The target is a BON domain-containing protein from a Solirubrobacterales bacterium.

Target sequence: MFTNSHIEQPVRAALRRDRRIKRPDVIAVSVDEIGTVILRGAVGTLSERFAAAHDAREVEGVFEVVVDDLKVHPPIGFRRTDDEIRAAALQRLIGDARIRSTHIHVKVSHGHLTLTGYVREQSESAAAAEDVASLDGVVGVTNRIELH

Starting binder sequence: SSPEEAERIMKLQKKYTKRFMEPMKRYLSGSGGSGDYSDDFFFESERARNFRRMKKRFKKRMKLLAKLQ

Structure prediction before any mutation:
Amino acid sequence: MFTNSHIEQPVRAALRRDRRIKRPDVIAVSVDEIGTVILRGAVGTLSERFAAAHDAREVEGVFEVVVDDLKVHPPIGFRRTDDEIRAAALQRLIGDARIRSTHIHVKVSHGHLTLTGYVREQSESAAAAEDVASLDGVVGVTNRIELH
Amino acid sequence: SSPEEAERIMKLQKKYTKRFMEPMKRYLSGSGGSGDYSDDFFFESERARNFRRMKKRFKKRMKLLAKLQ
């Protein structure tokens, strides 16, 4: 029998120890019968959402982590217009020496950022997604960059 | 084992297999380029490490269930 009774509290403890997570106690944690951890609620940044998922994955007994219902709600001081986000994204991508491609395009709608275009190496696509995920006001990233 | 226990083990095997197939599909696609937030990793080393971790956990679960039969 695979029980989740000894997974939930260690996950909560891991979230509380992570200083990147501002309000760990507002993240709801549940564990299903096979050890899938479900995180729900809200965090202030997309990077915070990824940190919570990572912390949960490292707990012994966890099979997988689902974060579909862990939403990103930026605090008022970190909200940006779509135009501001797009401008910051372009500046960040241009300044990243890891990204050699000049064919990456950025679209922003309600804080959701979509990357399109193409790169020669998968690491460039990953770097682009990382760059834009840390921007103020970003609540999601859809990475549609193709590898050529 | 009883018929009820055998059925329960089979249901668990199906759940593990189904839950493992989703991350495997994402990893084998080699992209962060789906139309959604399905790829929670930005670094290729993190994607590879997570896939290896999931495969190890899947194999361990399947071995444990096989021993109960």
């Amino acid at each position: 029998m695979f029980t989740n009774s000894h997974i939930e509290q260690p996950v909560r403890a891991a979230l509380r120890r992570d200083r990147r997570i501002k309000r760990p106690d507002v993240i709801a944690v549940s564990v299903d019968e096979i050890g899938t951890v479900i995180l729900r609620g809200a965090v202030g940044t997309l990077s915070e959402r990824f940190a919570a998922a990572h912390d949960a994955r490292e707990v012994e007994g966890v099979f997988e982590v689902v974060v579909d219902d862990l939403k990103v709600h930026p605090p008022i001081g970190f909200r940006r217009t779509d135009d501001e986000i797009r401008a910051a994204a372009l500046q960040r991508l241009i300044g990243d020496a890891r990204i050699r491609s000049t064919h990456i395009h950025v679209k922003v709608s309600h804080g959701h950022l979509t990357l399109t275009g193409y790169v020669r190496e998968q690491s460039e696509s990953a770097a682009a997604a990382e760059d834009v995920a840390s921007l103020d006001g970003v609540v999601g990233v859809t990475n549609r960059i193709e590898l050529h | 084992s009883s018929p009820e226990e055998a059925e329960r083990i089979m249901k668990l095997q199906k759940k593990y297999t189904k839950r493992f197939m989703e991350p495997m599909k994402r990893y084998l696609s080699g992209s962060g380029g789906s139309g959604d937030y399905s790829d929670d990793f930005f670094f290729e080393s993190e994607r590879a490490r997570n896939f290896r971790r999931m495969k190890k956990r899947f194999k361990k679960r399947m071995k444990l269930l096989a021993k109960l039969q």

All structures here are computed, and every statement about binding is a prediction drawn from a modeled interface, not a measurement.

## Round 1

The starting binder, our first template, receives L12->Y/R26->F/F42->M. In helix 1, L12 rests against target E33 and R26 grazes target E64, while F42, in the loop between the helices, contacts target F50, A129 and A133.

This variant is predicted to bind less avidly than the template, which stays. It cannot be placed reliably on the target, so no contacts show which mutation is responsible.

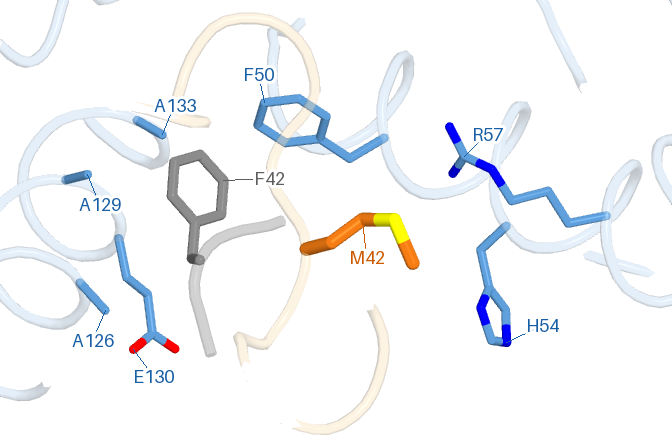
Binder F42->M is overlaid on the template's pose near target F50, A129 and A133, with the old side chain gray, the new one orange and target residues blue. Dashes in these pictures mark polar contacts in a single prediction; the text follows the consensus of the predictions, so the two can differ.

## Round 2

N50->Y/R53->E alters helix 2, where N50 lies against target R57 and R53 forms a salt bridge with target E58.

In this variant, the modeled association is about as strong as in the template, which is retained. Y50 still touches target R57. The charge reversal removes the bridge to target E58, but new interactions may compensate, including a salt bridge from binder R19 to target E64 and a hydrogen bond from binder E46 to target H54.

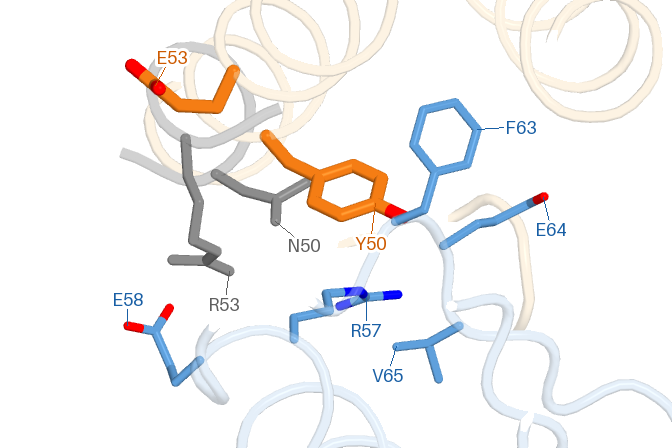
Binder N50->Y/R53->E is shown with target R57 and E58.

## Round 3

R8->N/F20->L changes two helix 1 residues. R8 has no lasting target contact, and F20 only brushes target F63.

With these mutations present, the binder's hold is expected to loosen, and neither is kept. No dependable bound structure emerges, and the sparse original contacts do not explain the loss.

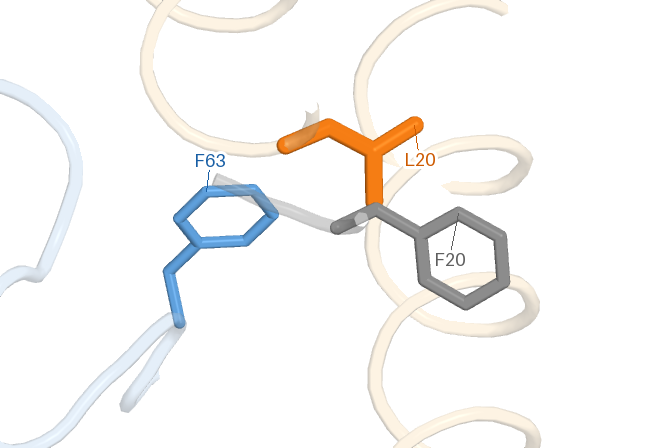
Binder F20->L is shown beside target F63.

## Round 4

Y16->F/F58->L changes an aromatic residue on each helix. Both Y16 and F58 lean on target F63, and Y16 also meets target I34.

Relative to the template, the pair makes the predicted interaction weaker and is dropped. The variant's placement is uncertain. Losing the tyrosine hydroxyl or the ring at position 58 may spoil the fit around target F63, but the two effects cannot be separated.

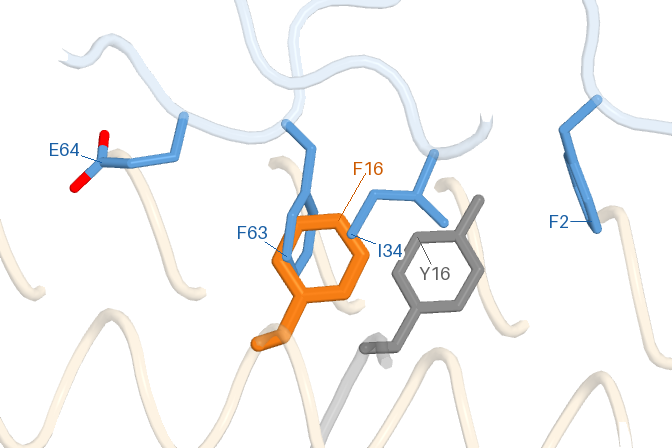
Binder Y16->F is overlaid on the template's pose near target I34 and F63.

## Round 5

Y16->W/E44->T enlarges the ring that contacts target I34 and F63. It also replaces E44, which skims target Q122 from the start of helix 2.

The computed effect is to reduce binding, so the template stands. There is no trustworthy pose to inspect. Together with round 4, this suggests that tyrosine suits position 16, although each test includes a second mutation.

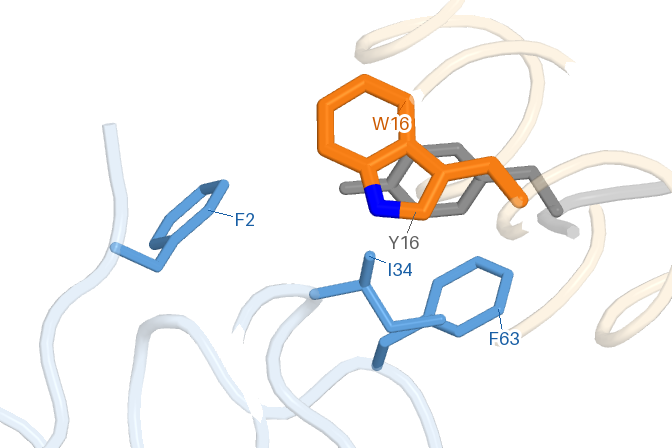
Binder Y16->W is shown with target F2, I34 and F63.

## Round 6

M54->L/R57->K makes two conservative changes in helix 2. M54 sits against target F63 and E64. Binder R57 contacts target V62 and F63 and hydrogen-bonds to the backbone of target R57 and V62.

This binder is predicted to bind more avidly, and it becomes the template. L54 keeps the methionine's partners, while K57 retains the bond to target V62 and the contact with F63. The binder shifts, bringing its F42 onto target V141 and taking its F41 off target R57. The less flexible leucine may pack at a lower entropic cost, or lysine may permit a better seating; neither is tested alone.

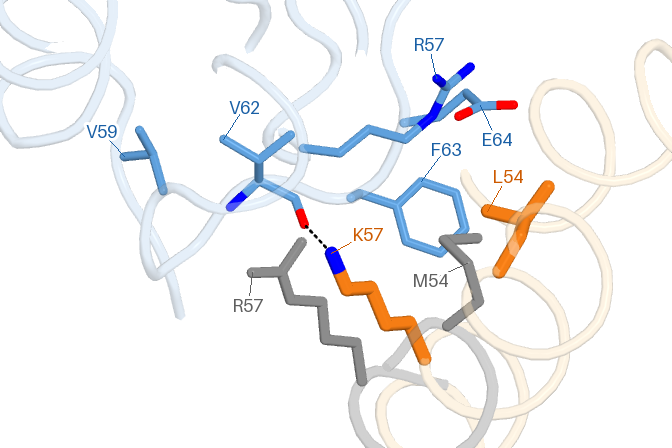
Binder M54->L/R57->K is shown with target V62, F63 and E64.

## Round 7

Next comes R19->N/F41->H/F42->M. In helix 1, R19 stretches across target I34, T36, F63 and E64. In the loop, F41 now touches target N143, and F42 nestles among target L46, F50, A129, A133 and V141.

In this variant, predicted binding is far weaker than in the template, and the mutations are discarded. Modeling gives no reliable arrangement. Asparagine is probably too short to cover the arginine's surface, though the loop changes may also contribute.

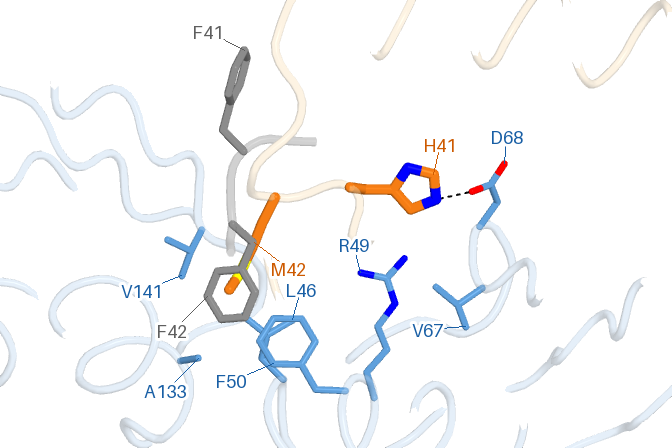
Binder F41->H/F42->M is shown near target L46, F50, A133 and V141.

## Round 8

F58->M/R61->D changes two helix 2 residues that lie against target F63. R61 also touches target F2 and hydrogen-bonds to the backbone of target G61.

With this pair in place, the binder's grip is expected to loosen greatly, so the template is unchanged. The bound geometry is unresolved. A plausible cause is that aspartate cannot donate a side-chain hydrogen bond to a backbone carbonyl, perhaps compounded by the loss of the F58 ring.

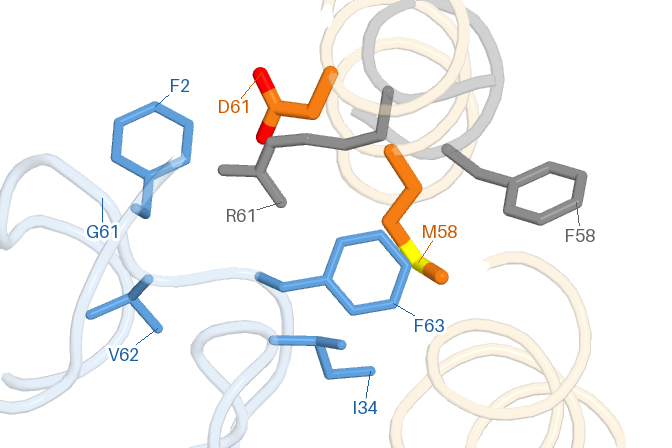
Binder F58->M/R61->D is overlaid on the template's pose near target F2, G61 and F63.

## Round 9

F42->K/F43->S/E44->P rewrites the junction of the loop and helix 2. F42 occupies the hydrophobic patch around target F50, A129 and V141, F43 contacts target F50 and A129, and E44 grazes target Q122.

Relative to the template, these mutations make the modeled interaction stronger, and all three are carried forward. K42 lies against target F50, while S43 and P44 have no persistent partners. As the pose shifts, binder F41 returns to target R57 and binder N50 hydrogen-bonds to that same arginine. The new seating may outweigh the lost hydrophobic contact, and proline, which often suits a helix's first turn, may steady the junction.

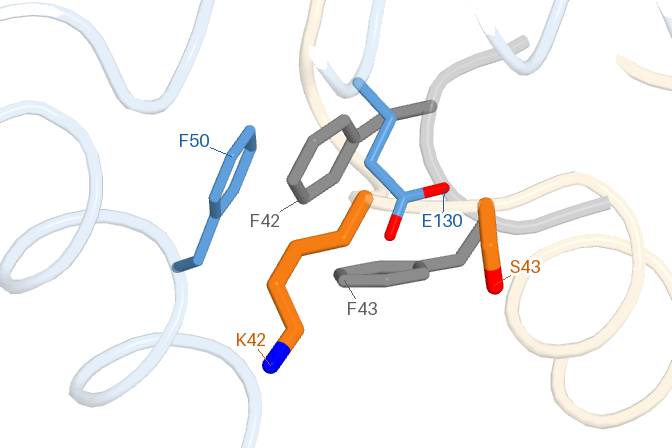
Binder F42->K/F43->S is shown near target F50 and E130, with the earlier binder overlaid on the new pose.

## Round 10

S1->L/P23->R changes the binder's N-terminus, which has no stable target contact, and a helix 1 proline that just reaches target E64.

The predicted effect is to boost binding, and this variant becomes the template. L1 remains unengaged, but R23 lies along target E64, forms a salt bridge with it and hydrogen-bonds to the backbone of target V65. Binder R19 also gains a bridge to E64, and binder K42 settles against target A129 and E130. The contacts point to R23 as the likelier contributor, and removing a proline from within a helix may help too, but the mutation is not isolated.

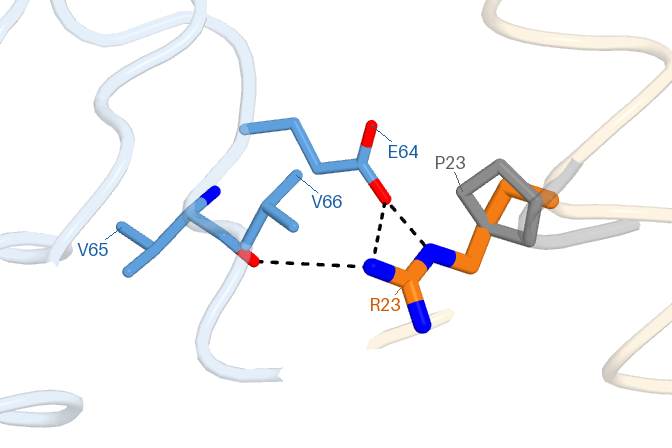
Binder P23->R is shown near target E64 and V65, with the earlier binder overlaid on the new pose.

## Round 11

D40->R/F41->I alters the loop. D40 forms a salt bridge with target R49, touches target V67 and sits near the like charge of target D68. F41 rests on target R57.

This binder is expected to bind far less avidly than the template and is set aside. In a shifted pose, R40 and I41 make backbone hydrogen bonds with target N143 and V141, respectively, and I41 also contacts target F50 and A129. These gains apparently cannot repay the loss of the original contacts and of the salt bridge from binder K42 to target E130.

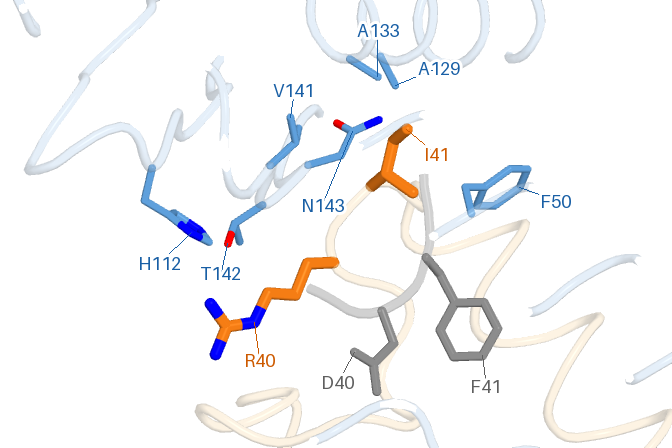
Binder D40->R/F41->I is shown with target F50, A129, V141 and N143.

## Round 12

K11->L/R61->A removes a positive charge from each helix. K11 only skims target E33, whereas R61 lies against target F63 and hydrogen-bonds to the backbone of target I34 and G61.

In this variant, the computed attachment is weaker than in the template, which stays. Neither new residue engages the target steadily, and binder R19 and K42 lose contact with target I34 and E130, respectively. The likely cost is the arginine's hydrogen bonding, which a methyl group cannot replace.

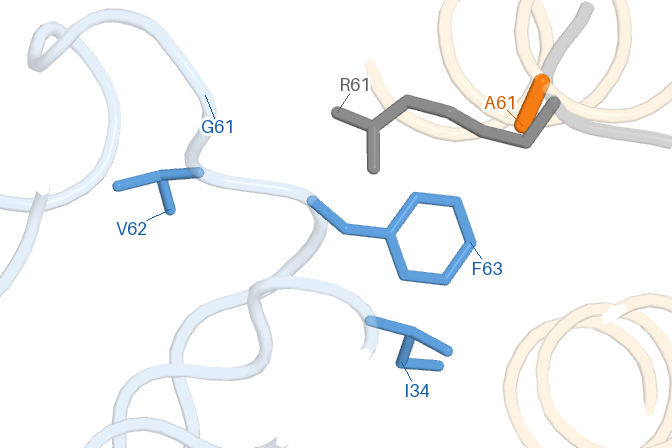
Binder R61->A is shown with target I34, G61 and F63.

## Round 13

In S38->W/R49->Q, the loop serine being replaced lightly touches target R49 and V141. The binder's own R49, in helix 2, has no regular target partner.

Given these mutations, the binder's hold is predicted to slacken, and they are not kept. W38 contacts target F50, A53 and R57, but the pose moves: binder F41 leaves target R57, and binder K42 no longer lies against target A129 and E130. The bulky indole seems to gain its contacts at its neighbors' expense.

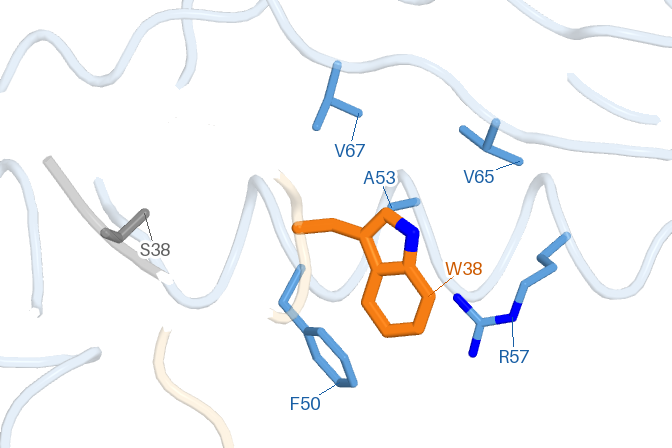
Binder S38->W is shown near target F50, A53 and R57, with the template overlaid on the new pose.

## Round 14

R8->K/R61->V pairs a conservative change at an unengaged helix 1 position with replacement of the arginine that contacts target F63 and the backbone of target I34 and G61.

Relative to the template, the pair makes the predicted interaction far weaker and is rejected. Neither K8 nor V61 holds a target contact, and binder L12, F41 and K42 slip off target E33, R57 and A129, respectively. Valine lacks a side-chain hydrogen-bond donor and suits helices poorly, which may explain the larger loss than with alanine.

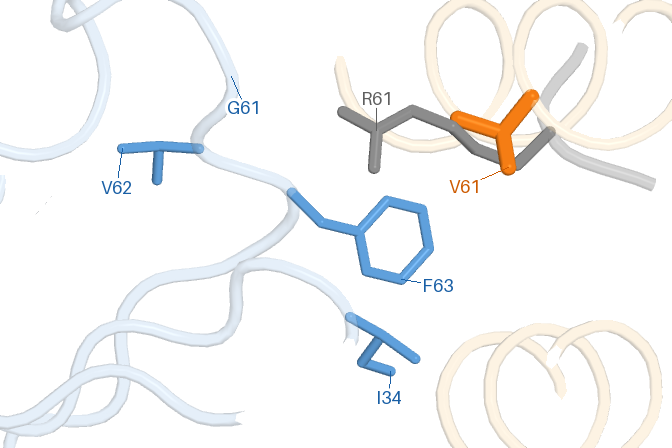
Binder R61->V is shown with target I34, G61 and F63.

## Round 15

D36->Y/S38->V makes the loop more hydrophobic. D36 has no consistent target contact, and S38 brushes target R49 and V141.

The modeled result is reduced binding, so the template remains. Y36 only grazes target R49, V38 finds no partner, and binder K42 loses its contact with target A129 and its bridge to target E130. The substitutions probably disturb the loop while burying little new surface.

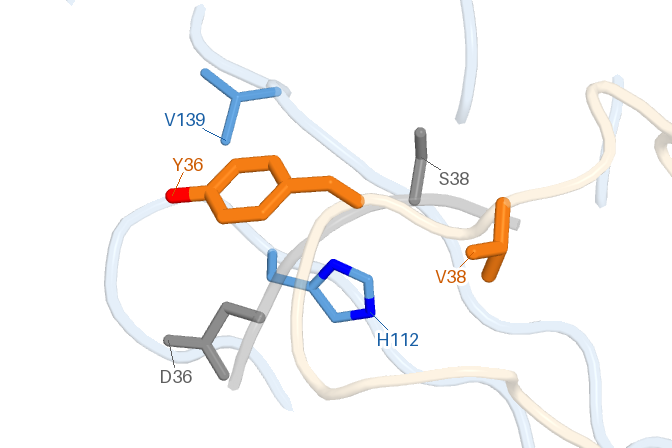
Binder D36->Y/S38->V is shown near target H112 and V139, with the template overlaid on the new pose.

## Round 16

R8->Q/K57->Q neutralizes two binder charges. R8 has no steady partner, while K57 rests on target F63 and hydrogen-bonds to the backbone of target V62.

This variant is predicted to bind less avidly than the template and is dropped. Q57 still touches target F63 but loses the hydrogen bond, and a shift in pose costs binder F41 and K42 some packing. A longer, positively charged donor appears better suited to this backbone site.

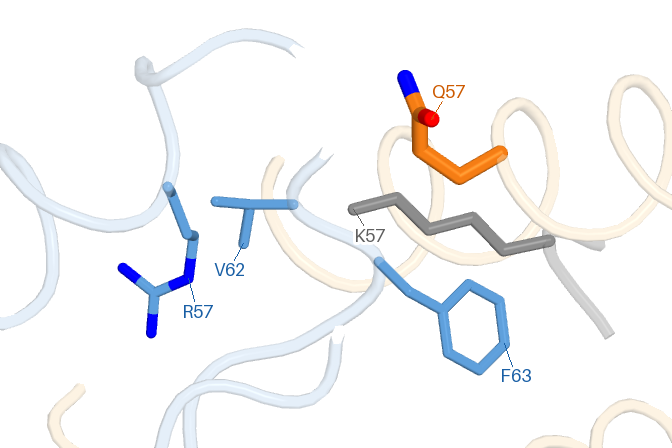
Binder K57->Q is shown with target R57, V62 and F63.

## Round 17

K15->R/D40->Y changes two salt-bridging residues. K15, in helix 1, pairs with target E33 and touches target I34. D40, in the loop, pairs with target R49 beside target V67 and D68.

In this variant, the modeled association is weaker, so the template is retained. R15 keeps the lysine's contacts and adds a bridge to target D32, while Y40 lies against target V66 and V67 and hydrogen-bonds to D68. However, the loop's bridges to target R49 and E130 disappear, and binder K42 approaches the positive target R20. These electrostatic costs probably outweigh the gains.

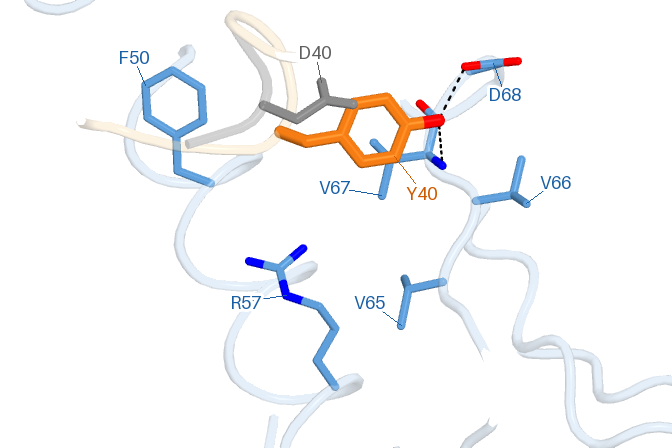
Binder D40->Y is shown near target V66, V67 and D68, with the template overlaid on the new pose.

## Round 18

K42->Y/K57->I replaces two binder lysines. K42 contacts target F50 and A129, bridges to target E130 and makes a backbone hydrogen bond with target N143. K57 touches target F63 and bonds to the backbone of target V62.

With both mutations present, the binder's hold is expected to loosen, and neither is adopted. Y42 merely skims target F50 and N143, and I57 keeps only the contact with target F63. Binder R53 also loses its bridge to target E58. The missing polar interactions are the likely cause, though each mutation's share is unknown.

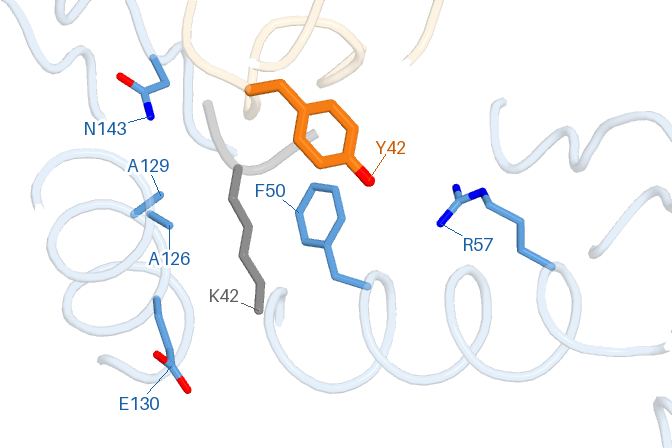
Binder K42->Y is shown with target F50, A129, E130 and N143.

## What the predictions favor

The best design overall is the template from round 10, carrying S1->L/P23->R/F42->K/F43->S/E44->P/M54->L/R57->K. Its interface is modeled with confidence, and it is predicted to bind far better than the starting binder.

Final binder sequence: LSPEEAERIMKLQKKYTKRFMERMKRYLSGSGGSGDYSDDFKSPSERARNFRRLKKKFKKRMKLLAKLQ

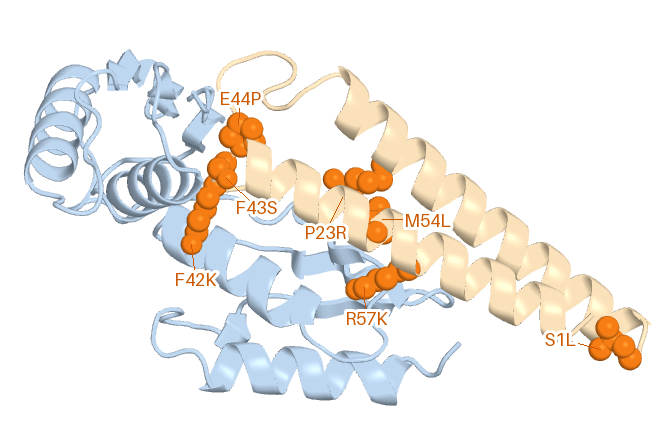
The final complex shows the target in pale blue and the binder in pale orange, with side chains that differ from the start as orange spheres.

The predictions favor a binder that surrounds target F63 with aromatic residues at 16 and 58, leucine at 54 and long basic side chains at 19, 57 and 61. Binder K57 and R61 combine this packing with hydrogen bonds to the target backbone, and every variant lacking R61 has weaker predicted binding.

Around this center, the models favor complementary charges. Binder K15 pairs with target E33, binder R19 and R23 with target E64, binder R26 with target D68, and binder R53 with target E58. The binder loop does best with an acid at 40 for target R49, phenylalanine at 41 against target R57, and lysine at 42, which can both lie on target F50 and reach target E130.

Because the mutations come in groups, these individual preferences are inferences. Taken together, the predictions argue against short or nonpolar residues at binder positions 57 and 61, against disturbing the aromatics around target F63, and against bulky loop substitutions that gain contacts by displacing existing packing and salt bridges.